# Redesigning an antibody Fv against the Era KH domain

The target is the KH type-2 domain of the GTPase Era from Coxiella burnetii.

Target sequence: LGQEIPYSLAVTLIEFRKEEKIIRISAVIWVEKKSQKGIVIGKGGERLKRVGTNARLDMEKWFGKRVFLQLWVKVKS

Starting Fv, numbered sequentially along each chain: VH: QVQLQESGPGLVKPSETLSLTCTVSGGYDDNNYWTWIRQPPGKGLEWIGYIAYGGITKYNPSLKSRVTISVDTSKSQFSLKLSSVTAADTAVYYCATRSRYRDSSSGAFDVWGHGTTVTVSS VL: DIQMTQSPSSVSASVGDRVTITCRASQGIDDELAWYQQKPGKAPKLLIYAADILQSGVPSRFSGSGSGTDFTLTISSLQPEDFATYYCQQGYSSILTFGQGTKVEIK

Predicted starting complex, target first:
């Protein structure tokens, strides 16, 4: 459980590349404040790990291929 | 909790191939960068490279032509091969890991093996 | 490659002293900077990630600051177990690099 964030999170794709055996996807999750970054990431990174794993599995089901997913959380400038 | 342990020969002759194995206990996690880092005697740390989910690898450009990192998921192991070694490759070799899904500073290594010394001696 | 330069190379200090170590990146790395402690014969131990976030289990006397190119690790009151070598490391590039290290020694 984390603190409530009453907002839209923006997500930017920075890489989308279909390869023969795998799809490479990299994305940034944008937050407005550094405190929100900690909430999205969670204790020891566990929340972001769970979100990323679930997103990868959903994308693999959708695309029918393995997906290599990387996520960053960054504060909007 | 993930734990890492390096194993392999401590002495390698020049021009031969250095071969090390890292055994992962506490669960092999698809979300990690399985990484090799080395430290020559009395010197700093040098990142060698990683292997990740789907066989994705990345190597230090200074070593790229000589490095192969591979994984055997059935044994929960990943390995390093460094070909054509010289005395400059004498170092403590560490395996380490970080998560793909931590924040932008997730390039930080939160789990390290104990290190294994490899000496290249003619 | 992004080069990481630490300063000073070594510090002689007494228990209770405030110790400051700096790390400079050759280009901007946002807050993607980690600090490690290494004692002789041991693997490095992660202290700080994201420039200023303390790793779980690390004493609060350790703190980090900085962004962009200039970063600082501070030990507010040096303890006997803090005598070690400290490394910074950037995680911004896909090619990861470490600083050359700063040794903190007993005066």
């Amino acid at each position: 459980l984390g603190q409530e964030i009453p907002y839209s999170l923006a997500v930017t794709l920075i890489e989308f590349r279909k390869e023969e055996k795998i799809i490479r996807i990299s994305a940034v999750i944008w937050v407005e404040k550094k405190s929100q970054k900690g909430i999205v990431i969670g204790k020891g990174g566990e929340r972001l790990k769970r979100v990323g794993t679930n997103a990868r599995l959903d994308m693999e089901k959708w695309f029918g291929k393995r997906v290599f997913l990387q996520l960053w959380v960054k504060v909007k400038s | 909790q993930v734990q890492l342990q390096e194993s392999g020969p401590g002495l390698v002759k020049p021009s031969e191939t250095l071969s090390l194995t890292c055994t992962v206990s506490g669960g092999y996690d698809d979300n990690n960068y399985w990484t090799w880092i080395r430290q020559p005697p009395g010197k700093g740390l040098e990142w060698i490279g990683y292997i990740a989910y789907g066989g994705i690898t990345k190597y230090n450009p200074s070593l790229k032509s000589r490095v192969t990192i591979s994984v055997d998921t059935s044994k929960s192991q990943f390995s390093l091969k460094l070909s054509s070694v010289t005395a400059a490759d004498t170092a403590v070799y560490y395996c380490a890991t970080r998560s793909r899904y931590r924040d932008s500073s997730s390039g930080a290594f939160d789990v390290w093996g104990h290190g294994t010394t490899v000496t290249v001696s003619s | 490659d992004i080069q990481m330069t630490q300063s000073p190379s070594s510090v002689s200090a007494s228990v209770g002293d405030r110790v400051t170590i700096t790390c400079r990146a050759s280009q901007g790395i946002d807050d993607e900077l980690a600090w490690y402690q290494q004692k002789p014969g041991k693997a490095p131990k992660l202290l700080i990630y994201a420039a200023d976030i303390l790793q779980s289990g690390v004493p609060s006397r350790f703190s980090g600051s900085g962004s962009g190119t200039d970063f600082t690790l501070t030990i507010s009151s040096l303890q006997p177990e803090d005598f070690a070598t400290y490394y910074c490391q950037q995680g911004y590039s896909s090619i990861l690099t470490f600083g050359q290290g700063t040794k903190v020694e007993i005066k």

No experiment stands behind these structures or binding outcomes; all are computed predictions.

## Trial 1

Let's talk about heavy Tyr33→Phe/Tyr53→Pro. It is predicted to hurt binding badly, so the starting design remains the template. Heavy Tyr33 packs against target Phe68 and hydrogen-bonds to Gln70. Heavy Tyr53 hydrogen-bonds to target Arg56 and Glu60 and lies against Arg66 and Val67. The swaps remove both hydroxyls and one ring, and the variant cannot be placed reliably on the target.

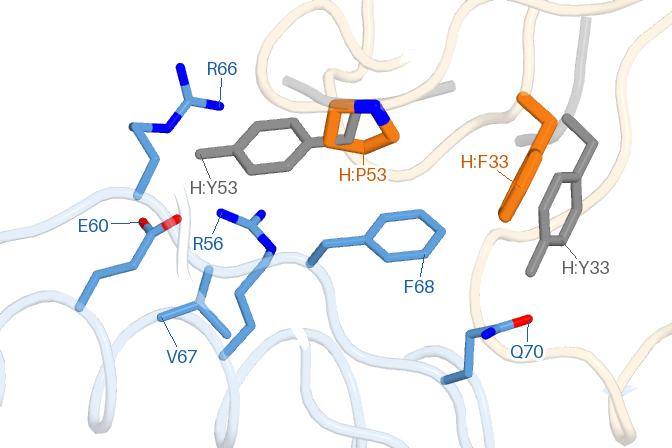
Heavy Tyr33→Phe/Tyr53→Pro, with old side chains gray, new ones orange, and target residues including Arg56, Glu60 and Phe68 blue. Throughout, dashed lines are the polar contacts of just the one model drawn; some don't hold up in repeat predictions, and the text doesn't count them.

## Trial 2

What is modeled here is heavy Tyr33→Trp/Tyr53→Phe, and it appears to impair binding severely. Both positions stay aromatic, yet no dependable complex emerges. Rings alone seem insufficient, though we cannot separate the lost hydroxyls from the bulk of tryptophan.

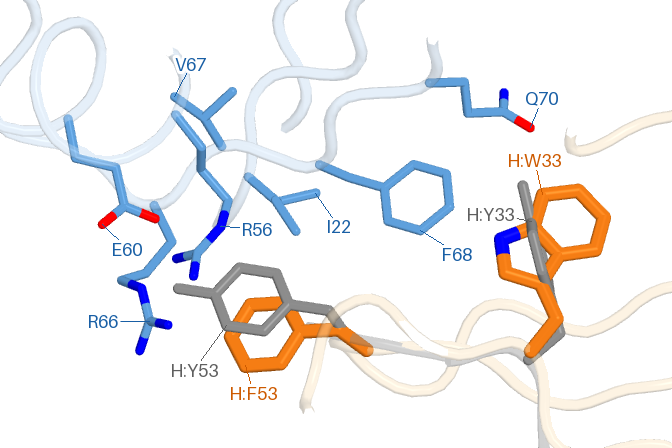
Heavy Tyr33→Trp/Tyr53→Phe beside target Arg56, Glu60, Phe68 and Gln70.

## Trial 3

For predicted binding, heavy Asn31→Asp/Arg102→Ser/Ser104→Gly/Ser105→Gly is beneficial, and this becomes the template. Heavy Asp31 keeps the hydrogen bond to target Thr53 and takes over the Arg56 salt bridge from heavy Asp30. In CDR-H3, Ser102 gives up arginine's packing on target Gly45, and the glycines make little contact. Light Asp31 gains a salt bridge to target Lys34.

Less positive charge plausibly suits this basic surface, and glycines may let the loop settle, but no single swap can claim the gain.

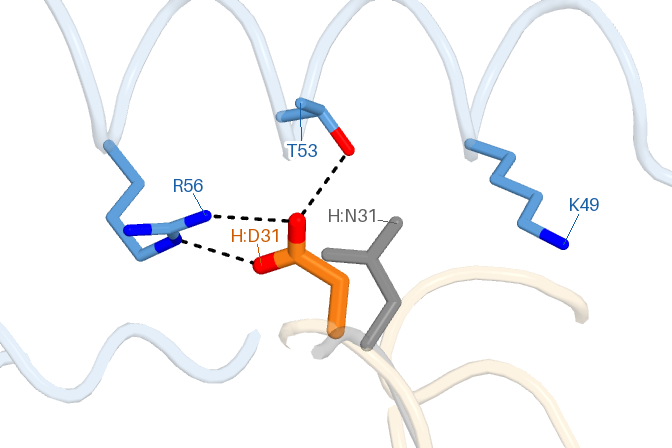
Heavy Asn31→Asp with target Lys49, Thr53 and Arg56.

## Trial 4

When heavy Tyr53→Phe/Ser106→Asn enters the template, predicted binding declines steeply. The model offers no trustworthy arrangement. Heavy Ser106 only grazes target Trp72, so suspicion falls on the heavy Tyr53 hydroxyl and its bonds to target Arg56 and Glu60.

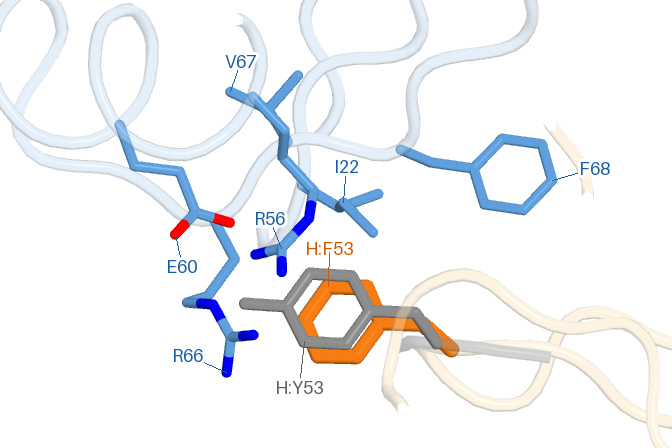
Heavy Tyr53→Phe near target Arg56, Glu60 and Arg66.

## Trial 5

Heavy Ser99→Asp with light Ile53→Leu seems to help predicted binding, and both are carried forward. Heavy Ser99 already rests against target Lys49, and aspartate adds a salt bridge. Light Leu53 reaches target Gly38, where isoleucine had no lasting contact.

Heavy Ser102 now packs against target Gly45, and heavy Gly104 forms a backbone-to-backbone hydrogen bond with target Val73. The benefit could come from charge pairing, a better-seated loop or both.

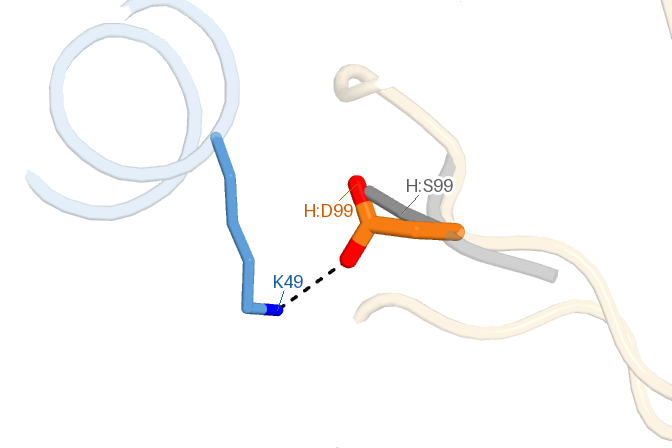
Heavy Ser99→Asp next to target Lys49.

## Trial 6

The binder is changed by heavy Asp31→Asn/Tyr101→Phe/Ser102→Gly/Gly105→Arg, and a large predicted impairment follows. No credible complex is found. In the template, heavy Tyr101 nestles among target Leu48, Lys49, Gly52, Leu69 and Leu71. Phenylalanine keeps that ring but lacks its hydroxyl. Meanwhile heavy Asn31 cannot salt-bridge to target Arg56, and heavy Arg105 adds bulk where the glycine backbone bonds to target Trp72. Any of these could contribute.

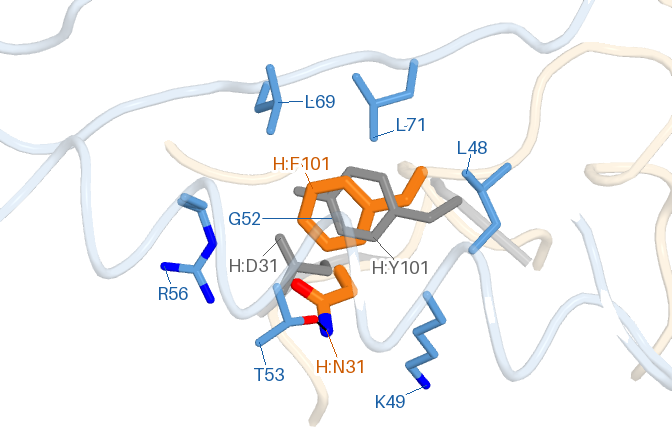
Heavy Tyr101→Phe/Asp31→Asn with target Leu48, Thr53, Arg56 and Leu71.

## Trial 7

Consider heavy Tyr101→Ile/Ser102→Tyr, which is predicted to hurt binding greatly. Heavy Ile101 merely brushes the site its predecessor filled, and Tyr102 skims target Leu48, Leu71 and Trp72 without replacing that packing. Heavy Arg100 shifts toward target Gly45, abandoning Phe68 and the Leu69 backbone. My inference is that the ring at heavy 101 positions the whole loop.

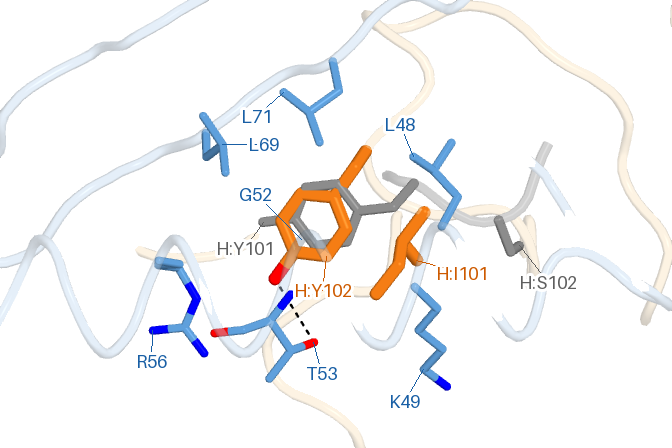
Heavy Tyr101→Ile/Ser102→Tyr among target Leu48, Lys49, Leu69 and Leu71.

## Trial 8

Here we model heavy Tyr53→Phe/Gly105→Pro, and it appears to weaken binding sharply. Heavy Phe53 retains only the packing on target Arg66, losing both hydrogen bonds. Proline, which has no amide hydrogen and restricts the backbone, loses the bond to target Trp72, and heavy Gly104 lets go of target Val73. Two separate patches suffer together.

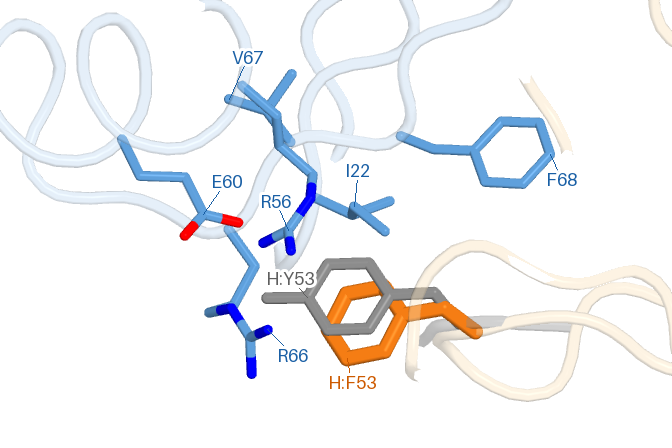
Heavy Tyr53→Phe facing target Arg56, Glu60, Arg66 and Val67.

## Trial 9

For predicted binding, heavy Asp30→Pro/Arg100→Lys/Ser102→Tyr with light Asp31→Thr is very harmful. Heavy Pro30 stays peripheral, Lys100 preserves the contacts with target Phe68 and Leu69, and heavy Tyr102 adds packing on target Ile41.

However, light Thr31 trades salt bridges to target Lys34 and Lys37 for one hydrogen bond to Lys37. Light Glu32 loses target Lys74, and CDR-H3 loses its bonds to target Trp72 and Val73. New hydrogen bonds to target Lys49 and Gly44 apparently cannot compensate.

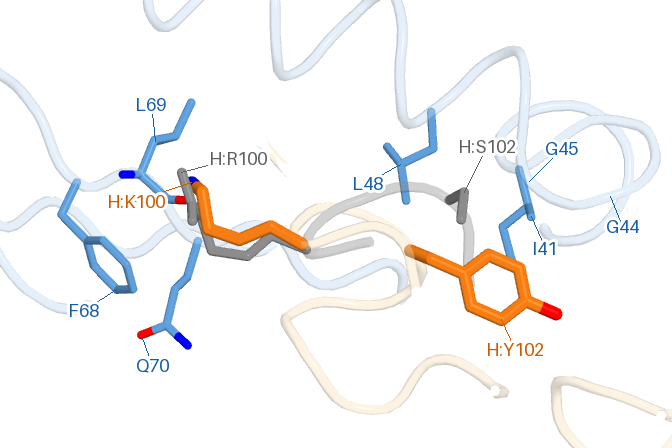
Heavy Arg100→Lys/Ser102→Tyr with target Ile41, Gly45, Phe68 and Leu69.

## Trial 10

With heavy Tyr101→Glu/Gly104→Leu in the template, predicted binding falls steeply. The geometry is too uncertain to read. Glutamate probably fits poorly among the target leucines that held the ring, even with Lys49 nearby, and heavy Leu104 may crowd the backbone pairing with target Val73.

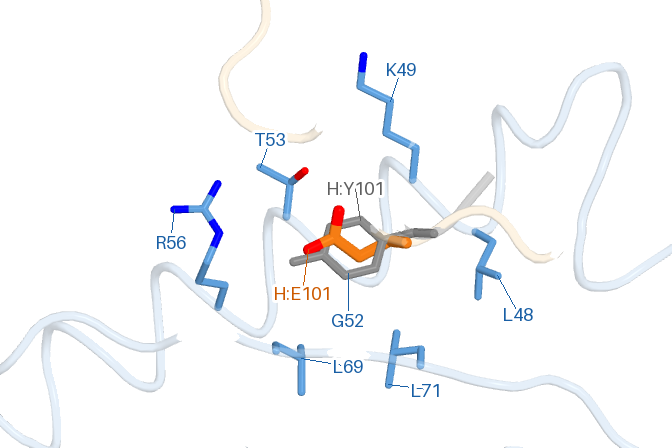
Heavy Tyr101→Glu amid target Leu48, Lys49, Leu69 and Leu71.

## Trial 11

Heavy Tyr53→Asp/Arg100→Ile/Tyr101→Pro/Gly105→Ala seems to hurt predicted binding severely. Again the model finds no convincing fit. Both extensively packed tyrosines disappear at once, which may be explanation enough and tells us little about the other two swaps.

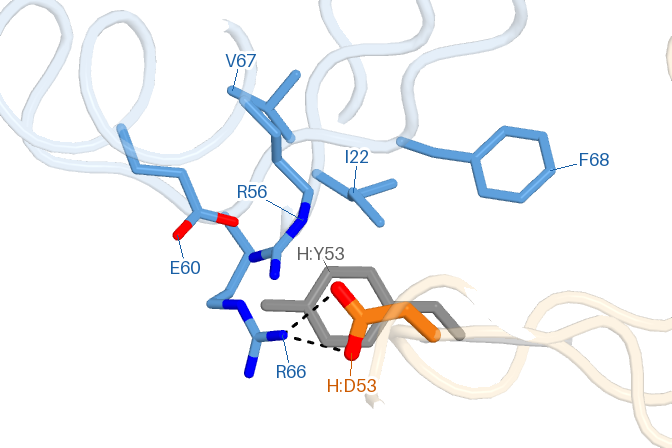
Heavy Tyr53→Asp near target Arg56, Glu60 and Arg66.

## Trial 12

The next change is heavy Arg100→Ile/Ser102→Arg/Gly105→Ala with light Asp31→Glu, and a large predicted loss follows. Heavy Ile100 packs against target Phe68 and Gln70 and removes the like-charge encounter with Arg56, but forfeits the Leu69 backbone bond. Heavy Arg102 still meets target Gly45, while heavy Ala105 detaches from target Trp72.

Light Glu31 keeps its charge yet loses both lysine salt bridges, suggesting that reach matters too. The links to target Val73 and Lys74 also vanish.

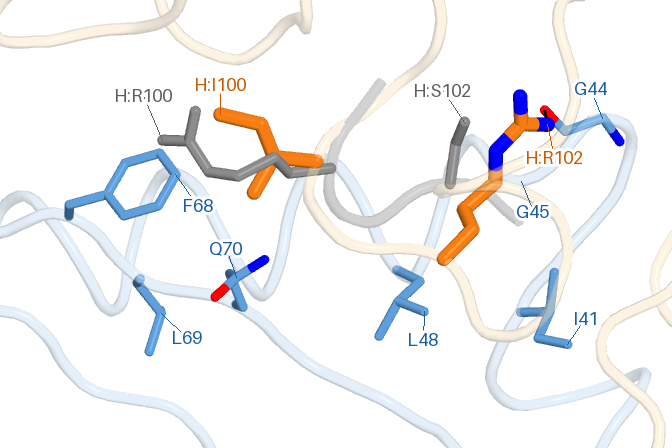
Heavy Arg100→Ile/Ser102→Arg with target Gly45, Phe68, Leu69 and Gln70.

## Trial 13

Now take heavy Asp99→Ile/Tyr101→Phe with light Asp30→Leu/Tyr49→Phe. It is predicted to hurt binding badly. No reliable placement results. The swaps remove the acids paired with target Lys49 and Lys74, along with two hydroxyls, although light Tyr49 only grazes target Ile41. Phenylalanine at heavy 101 again accompanies a loss, but never in isolation.

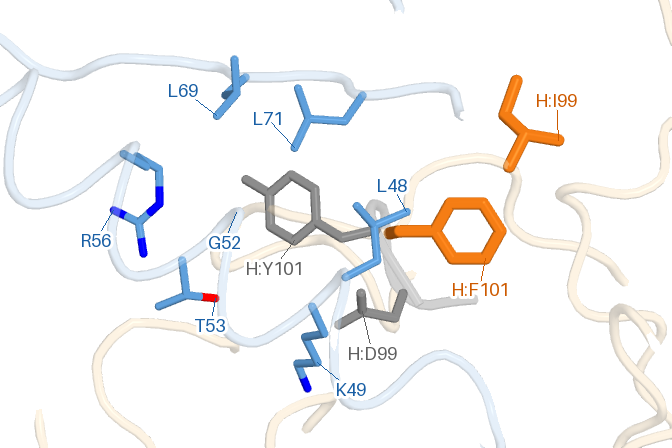
Heavy Tyr101→Phe/Asp99→Ile beside target Leu48, Lys49 and Leu71.

## Trial 14

Modeled here is heavy Tyr28→Phe/Asp30→Asn/Tyr33→Lys with light Ile95→Pro, and it appears to enhance binding, giving a new template. The contacts do not explain why. Heavy 28 and light 95 make no persistent contact before or after, and heavy 30 remains at the fringe of target Arg56. Heavy Lys33 surrenders the packing on target Phe68 and only brushes Gln70.

Heavy Tyr53 also loses its hydrogen bond to target Arg56, keeping the one to Glu60, and heavy Asp99 loses its salt bridge. Heavy Tyr33 thus looks dispensable, pointing to Tyr53 as the likelier cause of the losses in trials 1 and 2.

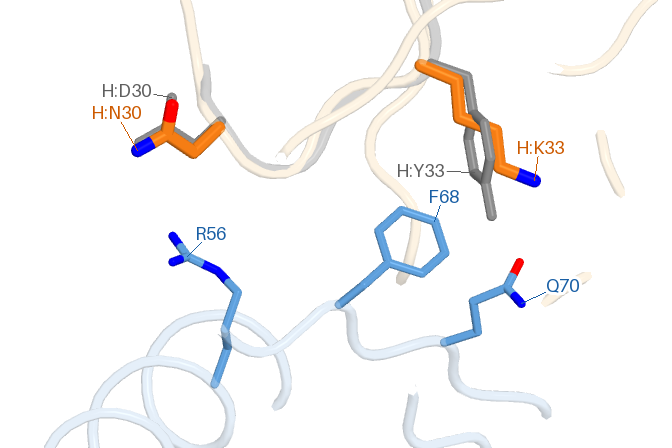
Heavy Tyr33→Lys/Asp30→Asn with target Arg56, Phe68 and Gln70.

## Trial 15

For predicted binding, heavy Tyr53→Asn/Ser102→Leu with light Asp52→Glu/Leu53→Met is strongly harmful. Heavy Asn53 hydrogen-bonds to target Arg66 and the Val67 backbone but loses the ring's packing and the Glu60 bond. Heavy Leu102 and light Glu52 keep contact with target Gly45 and Lys34, respectively, while light Met53 drifts clear. The bonds to the target Leu69 and Val73 backbones break, as does the bridge from light Asp31 to target Lys34. Polarity alone seems no substitute for tyrosine.

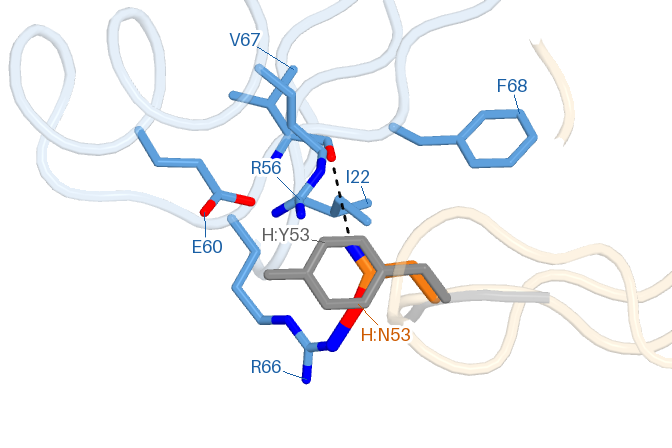
Heavy Tyr53→Asn with target Glu60, Arg66 and Val67.

## What this target wants

The best design comes from trial 14 and includes the swaps of trials 3 and 5. It is predicted to bind far better than the start, with a confidently modeled interface.

Its sequence: VH: QVQLQESGPGLVKPSETLSLTCTVSGGFDNDNKWTWIRQPPGKGLEWIGYIAYGGITKYNPSLKSRVTISVDTSKSQFSLKLSSVTAADTAVYYCATRDRYSDGGSGAFDVWGHGTTVTVSS VL: DIQMTQSPSSVSASVGDRVTITCRASQGIDDELAWYQQKPGKAPKLLIYAADLLQSGVPSRFSGSGSGTDFTLTISSLQPEDFATYYCQQGYSSPLTFGQGTKVEIK

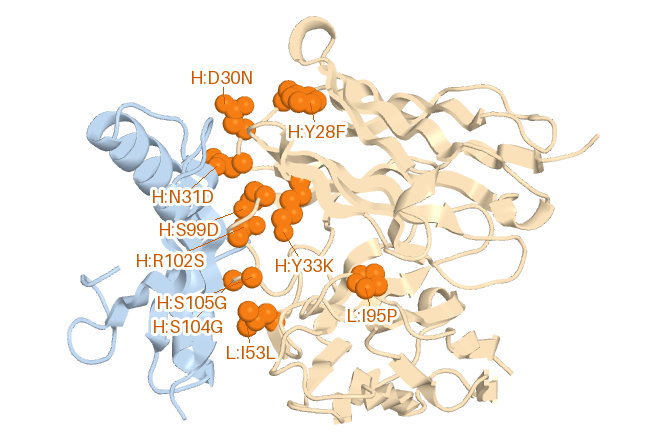
The final complex, with the target pale blue, the binder pale orange and side chains that differ from the start as orange spheres.

The predictions favor two heavy-chain tyrosines: Tyr53, packing on target Arg56, Arg66 and Val67 while bonding to Glu60, and Tyr101, seated among target Leu48, Leu69 and Leu71. Every variant replacing either fares far worse, although each carries other swaps too.

In CDR-H3, they favor Arg100 against target Phe68 and the Leu69 backbone, followed by small residues at 102, 104 and 105, with Gly104 pairing to target Val73. Heavy Ala52 and Ile56 complete the packing on target Phe68.

Around this core, they favor acids facing the target's basic residues: heavy Asp31 at Arg56, heavy Asp99 near Lys49, light Asp30 and Glu32 at Lys74, light Asp31 at Lys34 and Lys37, and light Asp52 at Lys34. Heavy 28, 30 and 33 and light 95 tolerate some change. The modeled trends argue against replacing the two tyrosines, even with phenylalanine, enlarging the CDR-H3 glycines, or neutralizing or lengthening light Asp31.